# Editing a nanobody against archaeal ribosomal protein L35Ae

An isoleucine on a β-strand, with a lysine two positions away on either side, marked the site studied here. The target was 50S ribosomal protein L35Ae from a Thermoproteota archaeon, and the binder was a 117-residue nanobody.

Target sequence: MEGRIVNFRLGGKRQYSNQVLILIEEAIKDPNIPLGKKVIVKDKYNNIYTGKIIKRHGKGKTYIAIFKPNIPPIALGNKVEILVDDIS

Starting nanobody: QVQLVESGGGLVQPGGSLRLSCAASRSLSEFIEVGWYRQAPGKERESVASHVVRFEDGYADSVKGRFTISRDNAKNTVYLQMNSLKPEDTAVYYCTTFNLKTEERSWGQGTQVTVSS

A model of the two together, with the target as the first chain:
Amino acid sequence: MEGRIVNFRLGGKRQYSNQVLILIEEAIKDPNIPLGKKVIVKDKYNNIYTGKIIKRHGKGKTYIAIFKPNIPPIALGNKVEILVDDIS
Amino acid sequence: QVQLVESGGGLVQPGGSLRLSCAASRSLSEFIEVGWYRQAPGKERESVASHVVRFEDGYADSVKGRFTISRDNAKNTVYLQMNSLKPEDTAVYYCTTFNLKTEERSWGQGTQVTVSS
């Protein structure tokens, strides 16, 4: 399942957020399918960032994910792979 | 623990080719990422090639079109085909894996590649 980073959540601090908004770019039958799923982002230097979808944002296809390590702001607009099928 | 053993390094002339191998002690299906880094003397370790499940393979700009990452899952082996080698490719090459479930990155001990006339 594919999405992209559309924004960052800042909890009133001036730092890179470990929480990001992800827009899912394909049709979803059940809006609960992405919840709890692991996510992967790859930057232009081939670094990987792994995270998890924790919450749906509103009633659309936007979700909140947390990442470890924190994903930098330059990753805005990057592809996100949501692992809805278990990958060992 | 996963063990990674690289082989295939050596001395080669400019324009030559080498194929690096990385034998893993566990199934490659356990890793979301397999890849190759390199480190030249006095420089920082850099990604050379990366295979991440459900992503296109990624390459450093300096090796794009010359290097190809591949895998043989039956042999638990990752390869780096290096063609059109240049002196600036001289480095120690490291195999790496990342296990998403354990969140562990593993490294091999490295293999020396020297490109010199």

Every structure and binding outcome below was predicted in silico, not measured. Residues were numbered sequentially along each chain, without an antibody numbering scheme. Each candidate was made from the best design so far, called the parent sequence, and compared with it. All edits were to the binder.

## 1. Candidate I32V

The binder's Ile32, in CDR1, rested against target Ile40 and Ile87. Next to the parent sequence, the I32V variant was predicted to bind better, and the edit was carried forward. Valine, one carbon shorter, kept both hydrophobic partners, so the contacts did not explain the gain.

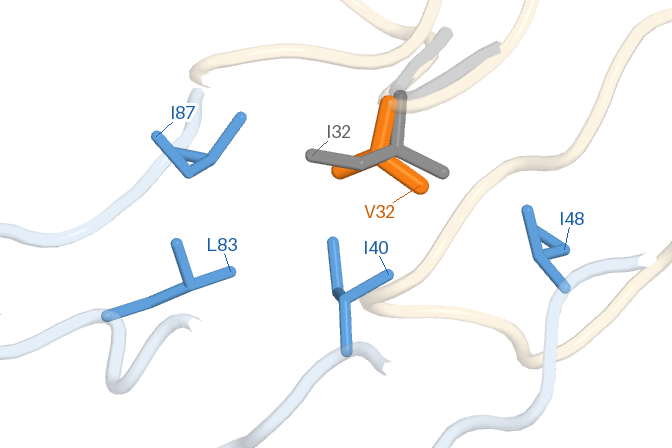
I32V near target Ile40, Leu83 and Ile87, with the old side chain gray, the new one orange and target residues blue. Dashes in these pictures mark polar contacts in a single prediction; some don't hold up in repeat predictions, and the text doesn't count them.

## 2. Candidate V32D, F55P

Binder Val32 touched target Ile40 and Ile87, while Phe55 of CDR2 lay against target Ile40, Lys42, Lys79 and Glu81. The computed verdict on V32D with F55P was strongly detrimental. No reliable binding arrangement emerged. A charge beside two isoleucines, or a rigid proline replacing a broad ring, could each have been responsible.

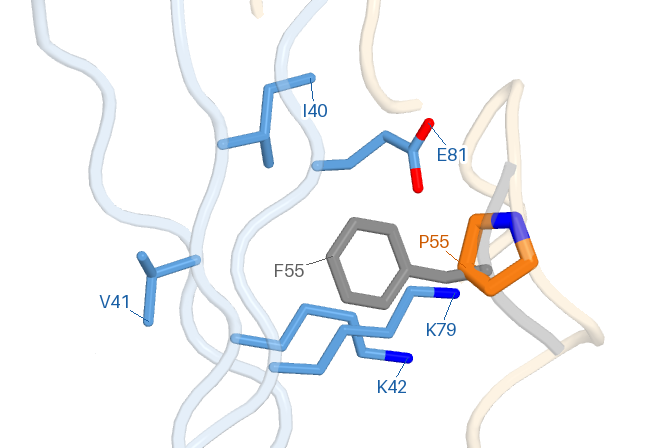
F55P, laid onto the parent's pose, near target Ile40, Lys42, Lys79 and Glu81.

## 3. Candidate E33T, E103Y

The binder's Glu33 (CDR1) leaned on target Ile48, and Glu103 (CDR3) formed a salt bridge with target Lys38. E33T with E103Y proved highly unfavorable in the prediction. The model could not place the binder with confidence. Removing two acids opposite a lysine-rich surface may have weakened electrostatic attraction.

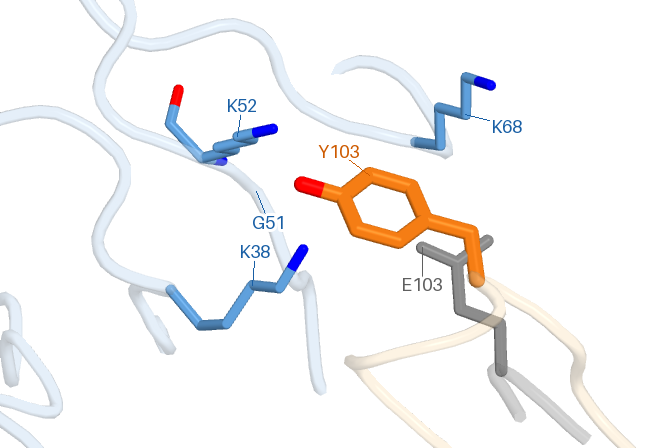
E103Y near target Lys38, Lys52 and Lys68.

## 4. Candidate K101R

Binder Lys101, in CDR3, touched the target's terminal Ser88. K101R was expected to leave the binder about as potent, and the parent sequence was retained. Arginine only grazed target Lys38, and binder Tyr59 lost its backbone hydrogen bond to target Asn46. Position 101 appeared peripheral.

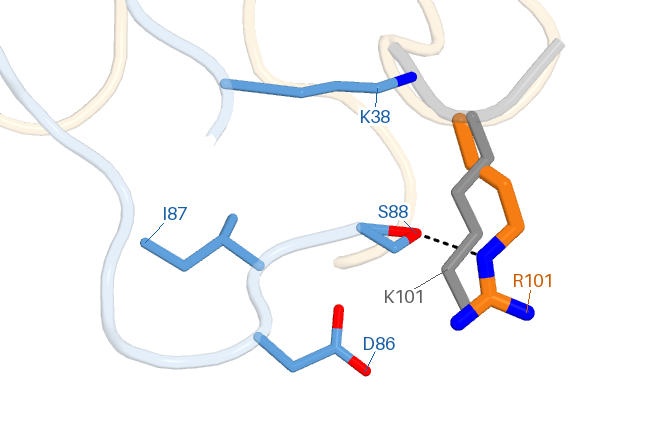
K101R near target Lys38, Ile87 and Ser88.

## 5. Candidate N99R

The binder's Asn99, in CDR3, had no lasting contact with the target. With N99R, the modelled hold was neither tighter nor looser. Arginine found no steady partner either, which probably explained the indifference.

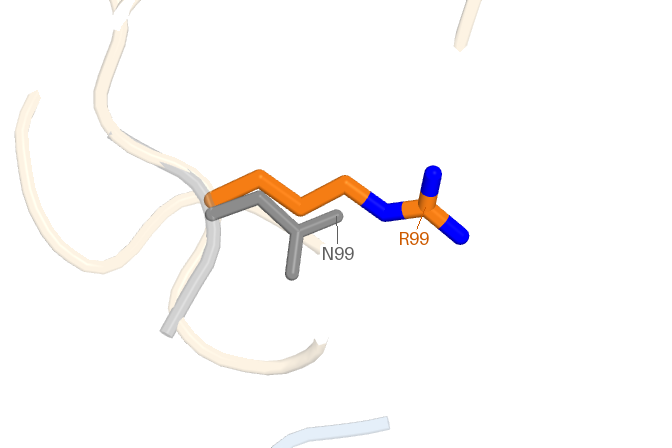
N99R, with no target residue close enough to be drawn.

## 6. Candidate F55Q, Y59F

In CDR2, binder Phe55 covered target Ile40, Lys42, Lys79 and Glu81, and the Tyr59 backbone hydrogen-bonded to target Asn46. Computationally, the binder carrying F55Q and Y59F bound unfavorably compared with the parent sequence.

Gln55 merely brushed target Lys79, Val80 and Glu81, and Phe59 scarcely reached Asn46. Binder Ser47 and Ser50 gained hydrogen bonds, but Val52 and Phe98 left target Ile48, and Arg54 lost its bond to Lys79. Losing the ring at 55 was a plausible cause, although the edits were not separated.

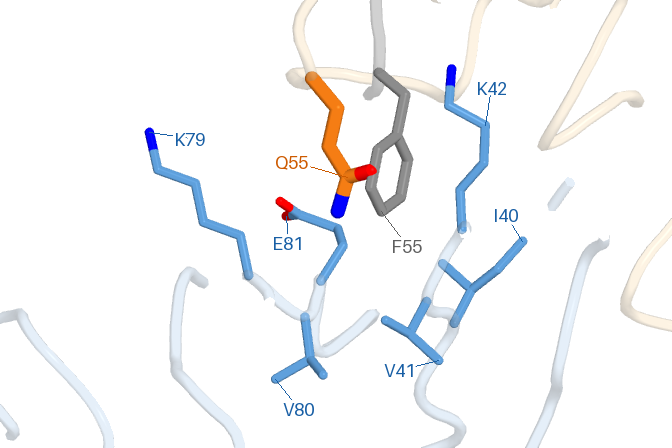
F55Q near target Ile40, Lys42, Lys79, Val80 and Glu81.

## 7. Candidate Y59F, L100F

Binder Tyr59 made its backbone bond to target Asn46, and Leu100 of CDR3 sat against target Lys38 and Thr50. Beside the parent sequence, the variant with Y59F and L100F was predicted to bind far worse. It yielded no trustworthy complex. A rigid ring may have fitted poorly in leucine's place, but Y59F could not be excluded.

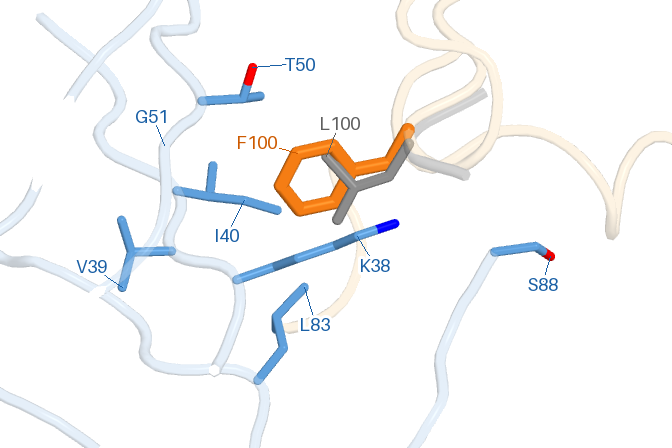
L100F near target Lys38, Ile40, Thr50 and Leu83.

## 8. Candidate G58S, L100K

The binder's Gly58 (CDR2) lightly touched target Lys42 and Asn46, while Leu100 contacted Lys38 and Thr50. G58S with L100K was computed to be severely detrimental. The binder's placement became uncertain. Lysine might have been repelled by target Lys38, or serine might have restricted a backbone that needed glycine's freedom.

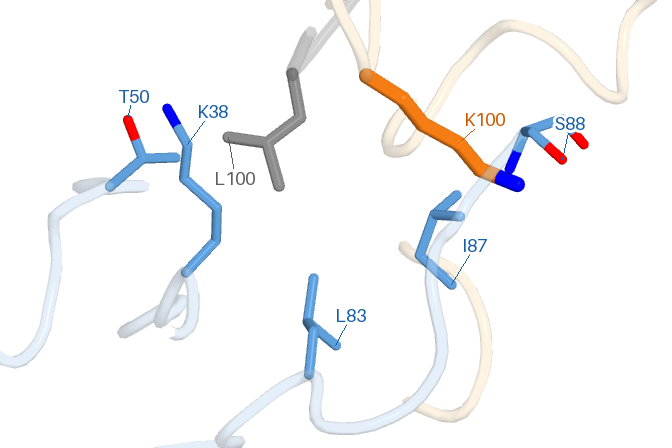
L100K, laid onto the parent's pose, near target Lys38, Thr50 and Leu83.

## 9. Candidate S29F, K101R

Binder Ser29, in CDR1, skimmed target Ile87 and Ser88, and Lys101 also touched Ser88. S29F with K101R had essentially no predicted effect. Neither new side chain held a steady contact, suggesting that these positions near the target's tail contributed little.

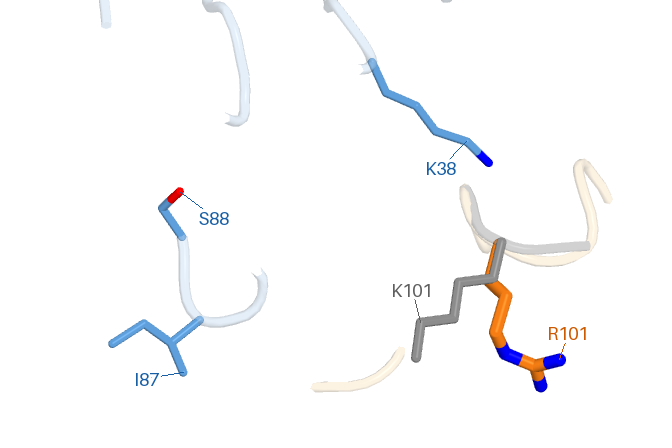
K101R near target Lys38, Ile87 and Ser88.

## 10. Candidate L100Y

The binder's Leu100 nestled against target Lys38 and Thr50. L100Y was predicted to render the binder much less potent. No dependable complex was obtained. This lone edit implicated position 100 directly and, together with the phenylalanine candidate, suggested that an aromatic ring was the wrong shape or size there.

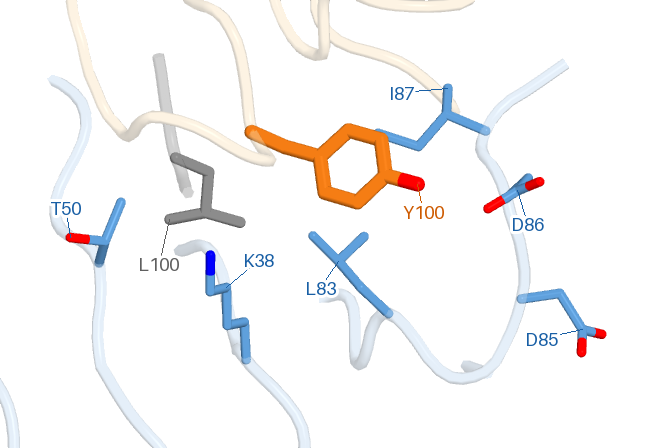
L100Y near target Lys38, Thr50, Leu83 and Ile87.

## 11. Candidate R54K, L100I

Binder Arg54 (CDR2) lay against target Glu81, formed a salt bridge with it, and bonded through its backbone to Lys79. Leu100 touched target Lys38 and Thr50. With R54K and L100I, the modelled hold became tighter, and both edits entered the parent sequence.

Lys54 kept the packing and backbone bond without the salt bridge. Ile100 contacted target Ile40 and Leu83 as well as Lys38 and Thr50, and made a backbone bond to Lys38. Its branched side chain may have filled this hydrophobic patch better, though neither edit was tested alone.

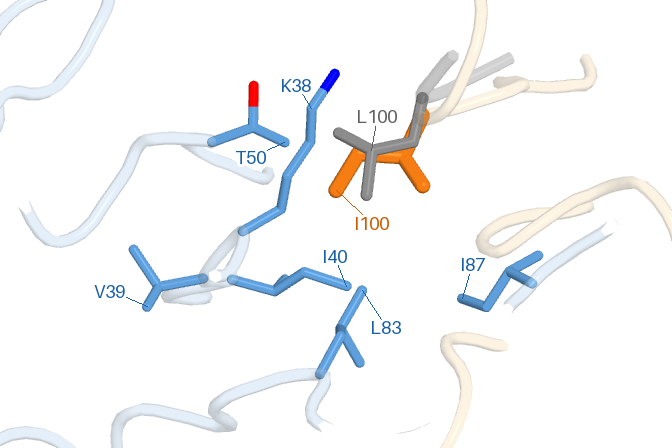
L100I near target Lys38, Ile40, Thr50 and Leu83.

## 12. Candidate E56L, I100R

The backbone of binder Glu56 (CDR2) bonded to target Lys42. Ile100 bonded to target Lys38 and packed against it, Ile40, Thr50 and Leu83. Computationally, the binder carrying E56L and I100R bound very unfavorably. The model settled on no credible arrangement. Both edits raised the positive charge near target lysines, and arginine probably suited the hydrophobic patch poorly.

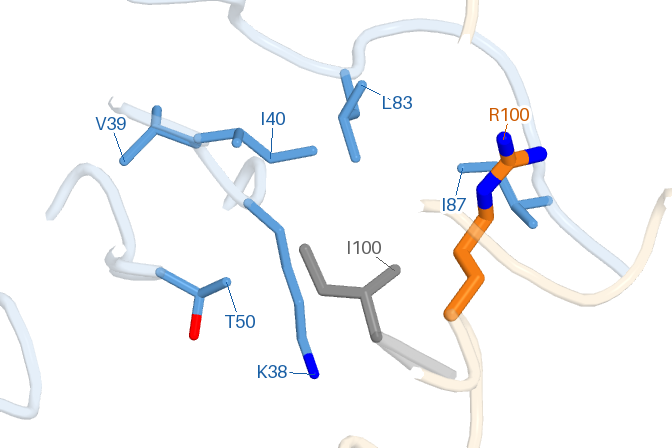
I100R, laid onto the parent's pose, near target Lys38, Ile40, Thr50 and Leu83.

## 13. Candidate S50Y, Y59Q

Binder Ser50, in CDR2, made glancing contact with target Lys42 and Asn46, and the Tyr59 backbone bonded to Asn46. Relative to the parent sequence, the variant with S50Y and Y59Q was predicted to bind much worse. It could not be positioned reliably. Tyrosine may have crowded the space at 50, though Y59Q may also have contributed.

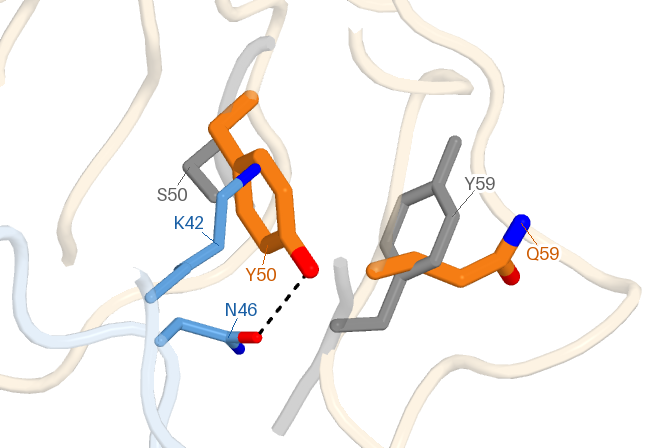
S50Y and Y59Q near target Lys42 and Asn46.

## 14. Candidate N99R

Binder Asn99 still lacked a stable target partner in the updated parent sequence. The computed verdict on N99R was again inconsequential. Arginine remained unengaged. Three other contacts lapsed without evident cost: binder Tyr59 with target Asn46, Ile100 with Ile40, and Glu103 with Lys68.

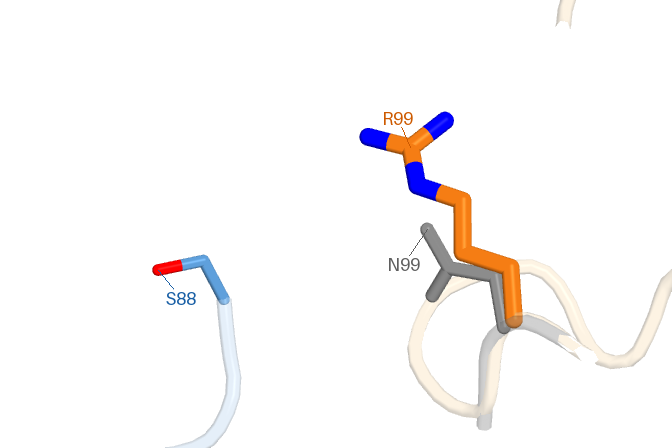
N99R near target Ser88.

## 15. Candidate S50N, Y59F

The binder's Ser50 only just reached target Lys42 and Asn46, while Tyr59 held its backbone bond to Asn46. S50N with Y59F was favorable in the prediction, and both edits were carried forward.

Asn50 hydrogen-bonded to target Lys42 and the Asn46 backbone, and Phe59 preserved the bond at 59. Binder framework residue Tyr37 gained a hydrogen bond to target Asn47, while Glu103 lost its salt bridge to Lys68. Asparagine's amide, which both donates and accepts hydrogen bonds, offered a likely explanation, but its effect was not isolated.

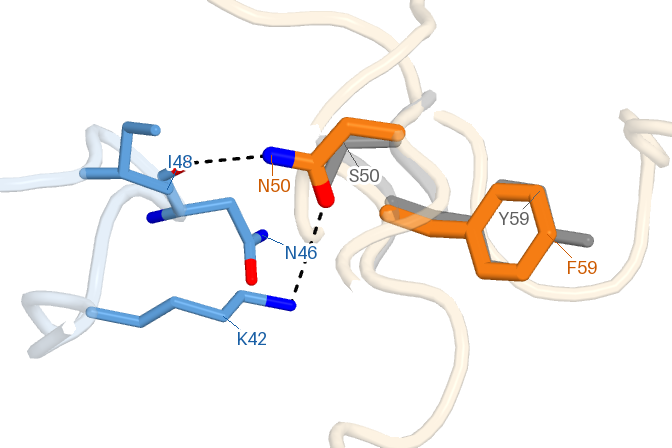
S50N and Y59F near target Lys42, Asn46 and Ile48.

## 16. Candidate N50T, F55D

Binder Asn50 bonded to target Lys42 and Asn46, and Phe55 spanned Ile40, Lys42, Lys79 and Glu81. N50T with F55D was expected to make the binder far less potent.

The binder shifted, Thr50 barely met Asn46, and Val52 left target Lys42. Asp55 formed salt bridges with target Lys42 and Lys79, but these apparently could not offset the lost ring packing and hydrogen bonds.

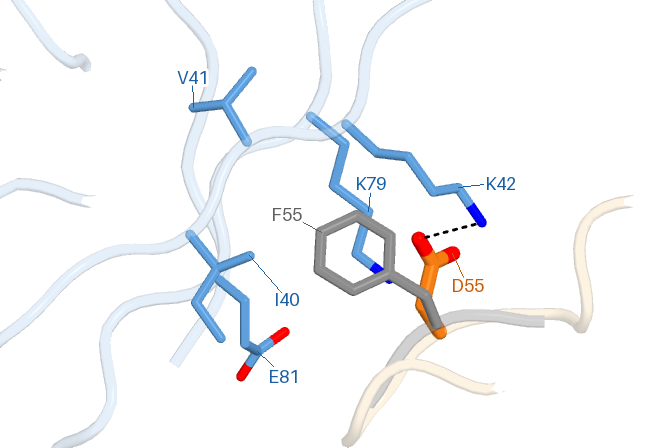
F55D near target Ile40, Lys42, Lys79 and Glu81.

## 17. Candidate F55Y

The binder's Phe55 ring lay across target Ile40, Lys42, Lys79 and Glu81. F55Y left the modelled hold essentially unchanged and was not adopted. Tyrosine kept those partners, added Val41, and hydrogen-bonded to the backbones of Ile40 and Lys79. The cost of stripping water from its hydroxyl may have cancelled that benefit.

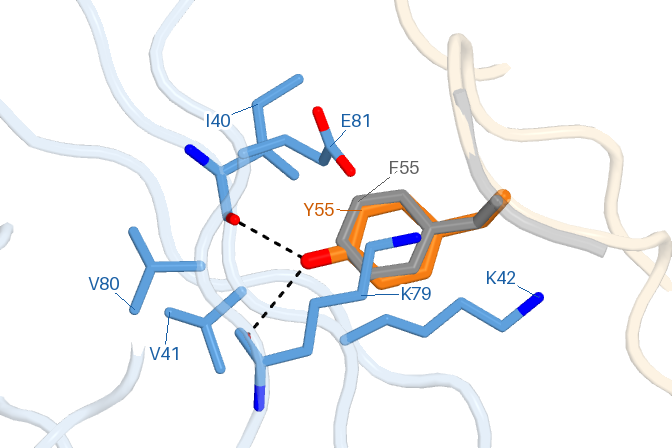
F55Y near target Ile40, Val41, Lys42, Lys79 and Glu81.

## 18. Candidate F59L

Binder Phe59 bonded through its backbone to target Asn46. Computationally, the binder carrying F59L bound comparably to the parent sequence, which was retained. Leucine made the same bond, suggesting that no ring was needed there.

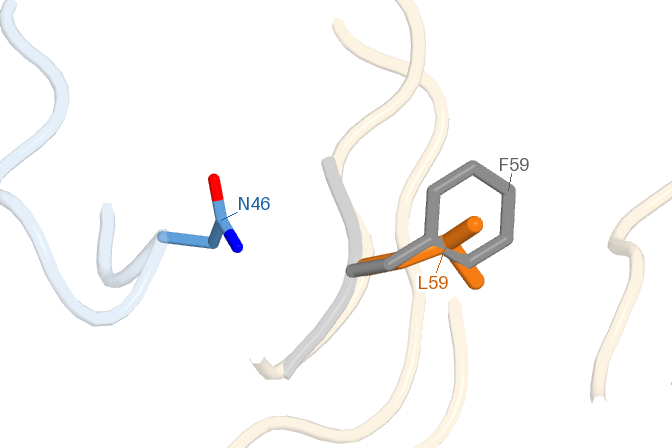
F59L near target Asn46.

## The final design and the target's preferences

Candidate 15, carrying I32V, S50N, R54K, Y59F and L100I, was the best overall. It was predicted to bind far better than the starting nanobody, with moderate confidence in the modelled interface.

Final sequence: QVQLVESGGGLVQPGGSLRLSCAASRSLSEFVEVGWYRQAPGKERESVANHVVKFEDGFADSVKGRFTISRDNAKNTVYLQMNSLKPEDTAVYYCTTFNIKTEERSWGQGTQVTVSS

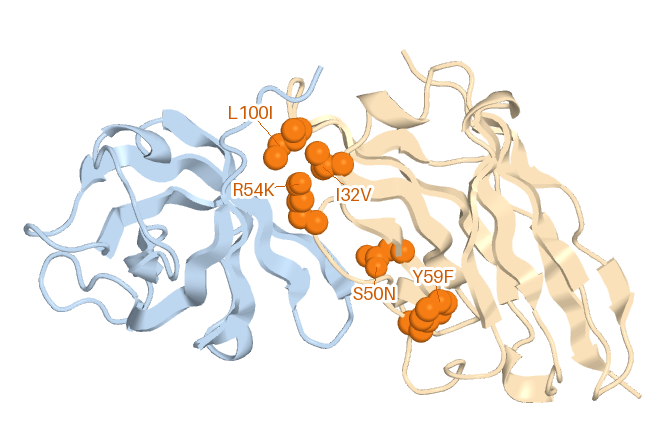
The final complex, with the target pale blue, the binder pale orange and side chains differing from the start as orange spheres.

The predictions favored nonpolar cover around target Ile40: valine at binder positions 32 and 52, an aromatic ring at 55, and a branched aliphatic residue at 100. Binder Glu33, Val52 and Phe98 covered neighboring Ile48. Polar contacts completed the best design, with Asn50 bridging target Lys42 and Asn46, Tyr37 reaching Asn47, and Glu103 pairing with Lys38. Binder positions 54, 56 and 59 supplied backbone bonds, while 29, 99 and 101 tolerated the edits tried.

The predictions argued against tyrosine at 100. Less directly, because the edits were paired, they disfavored phenylalanine or a positive charge at 100, a nonaromatic residue at 55, aspartate at 32, tyrosine or threonine at 50, and removal of the acids facing the target's lysines.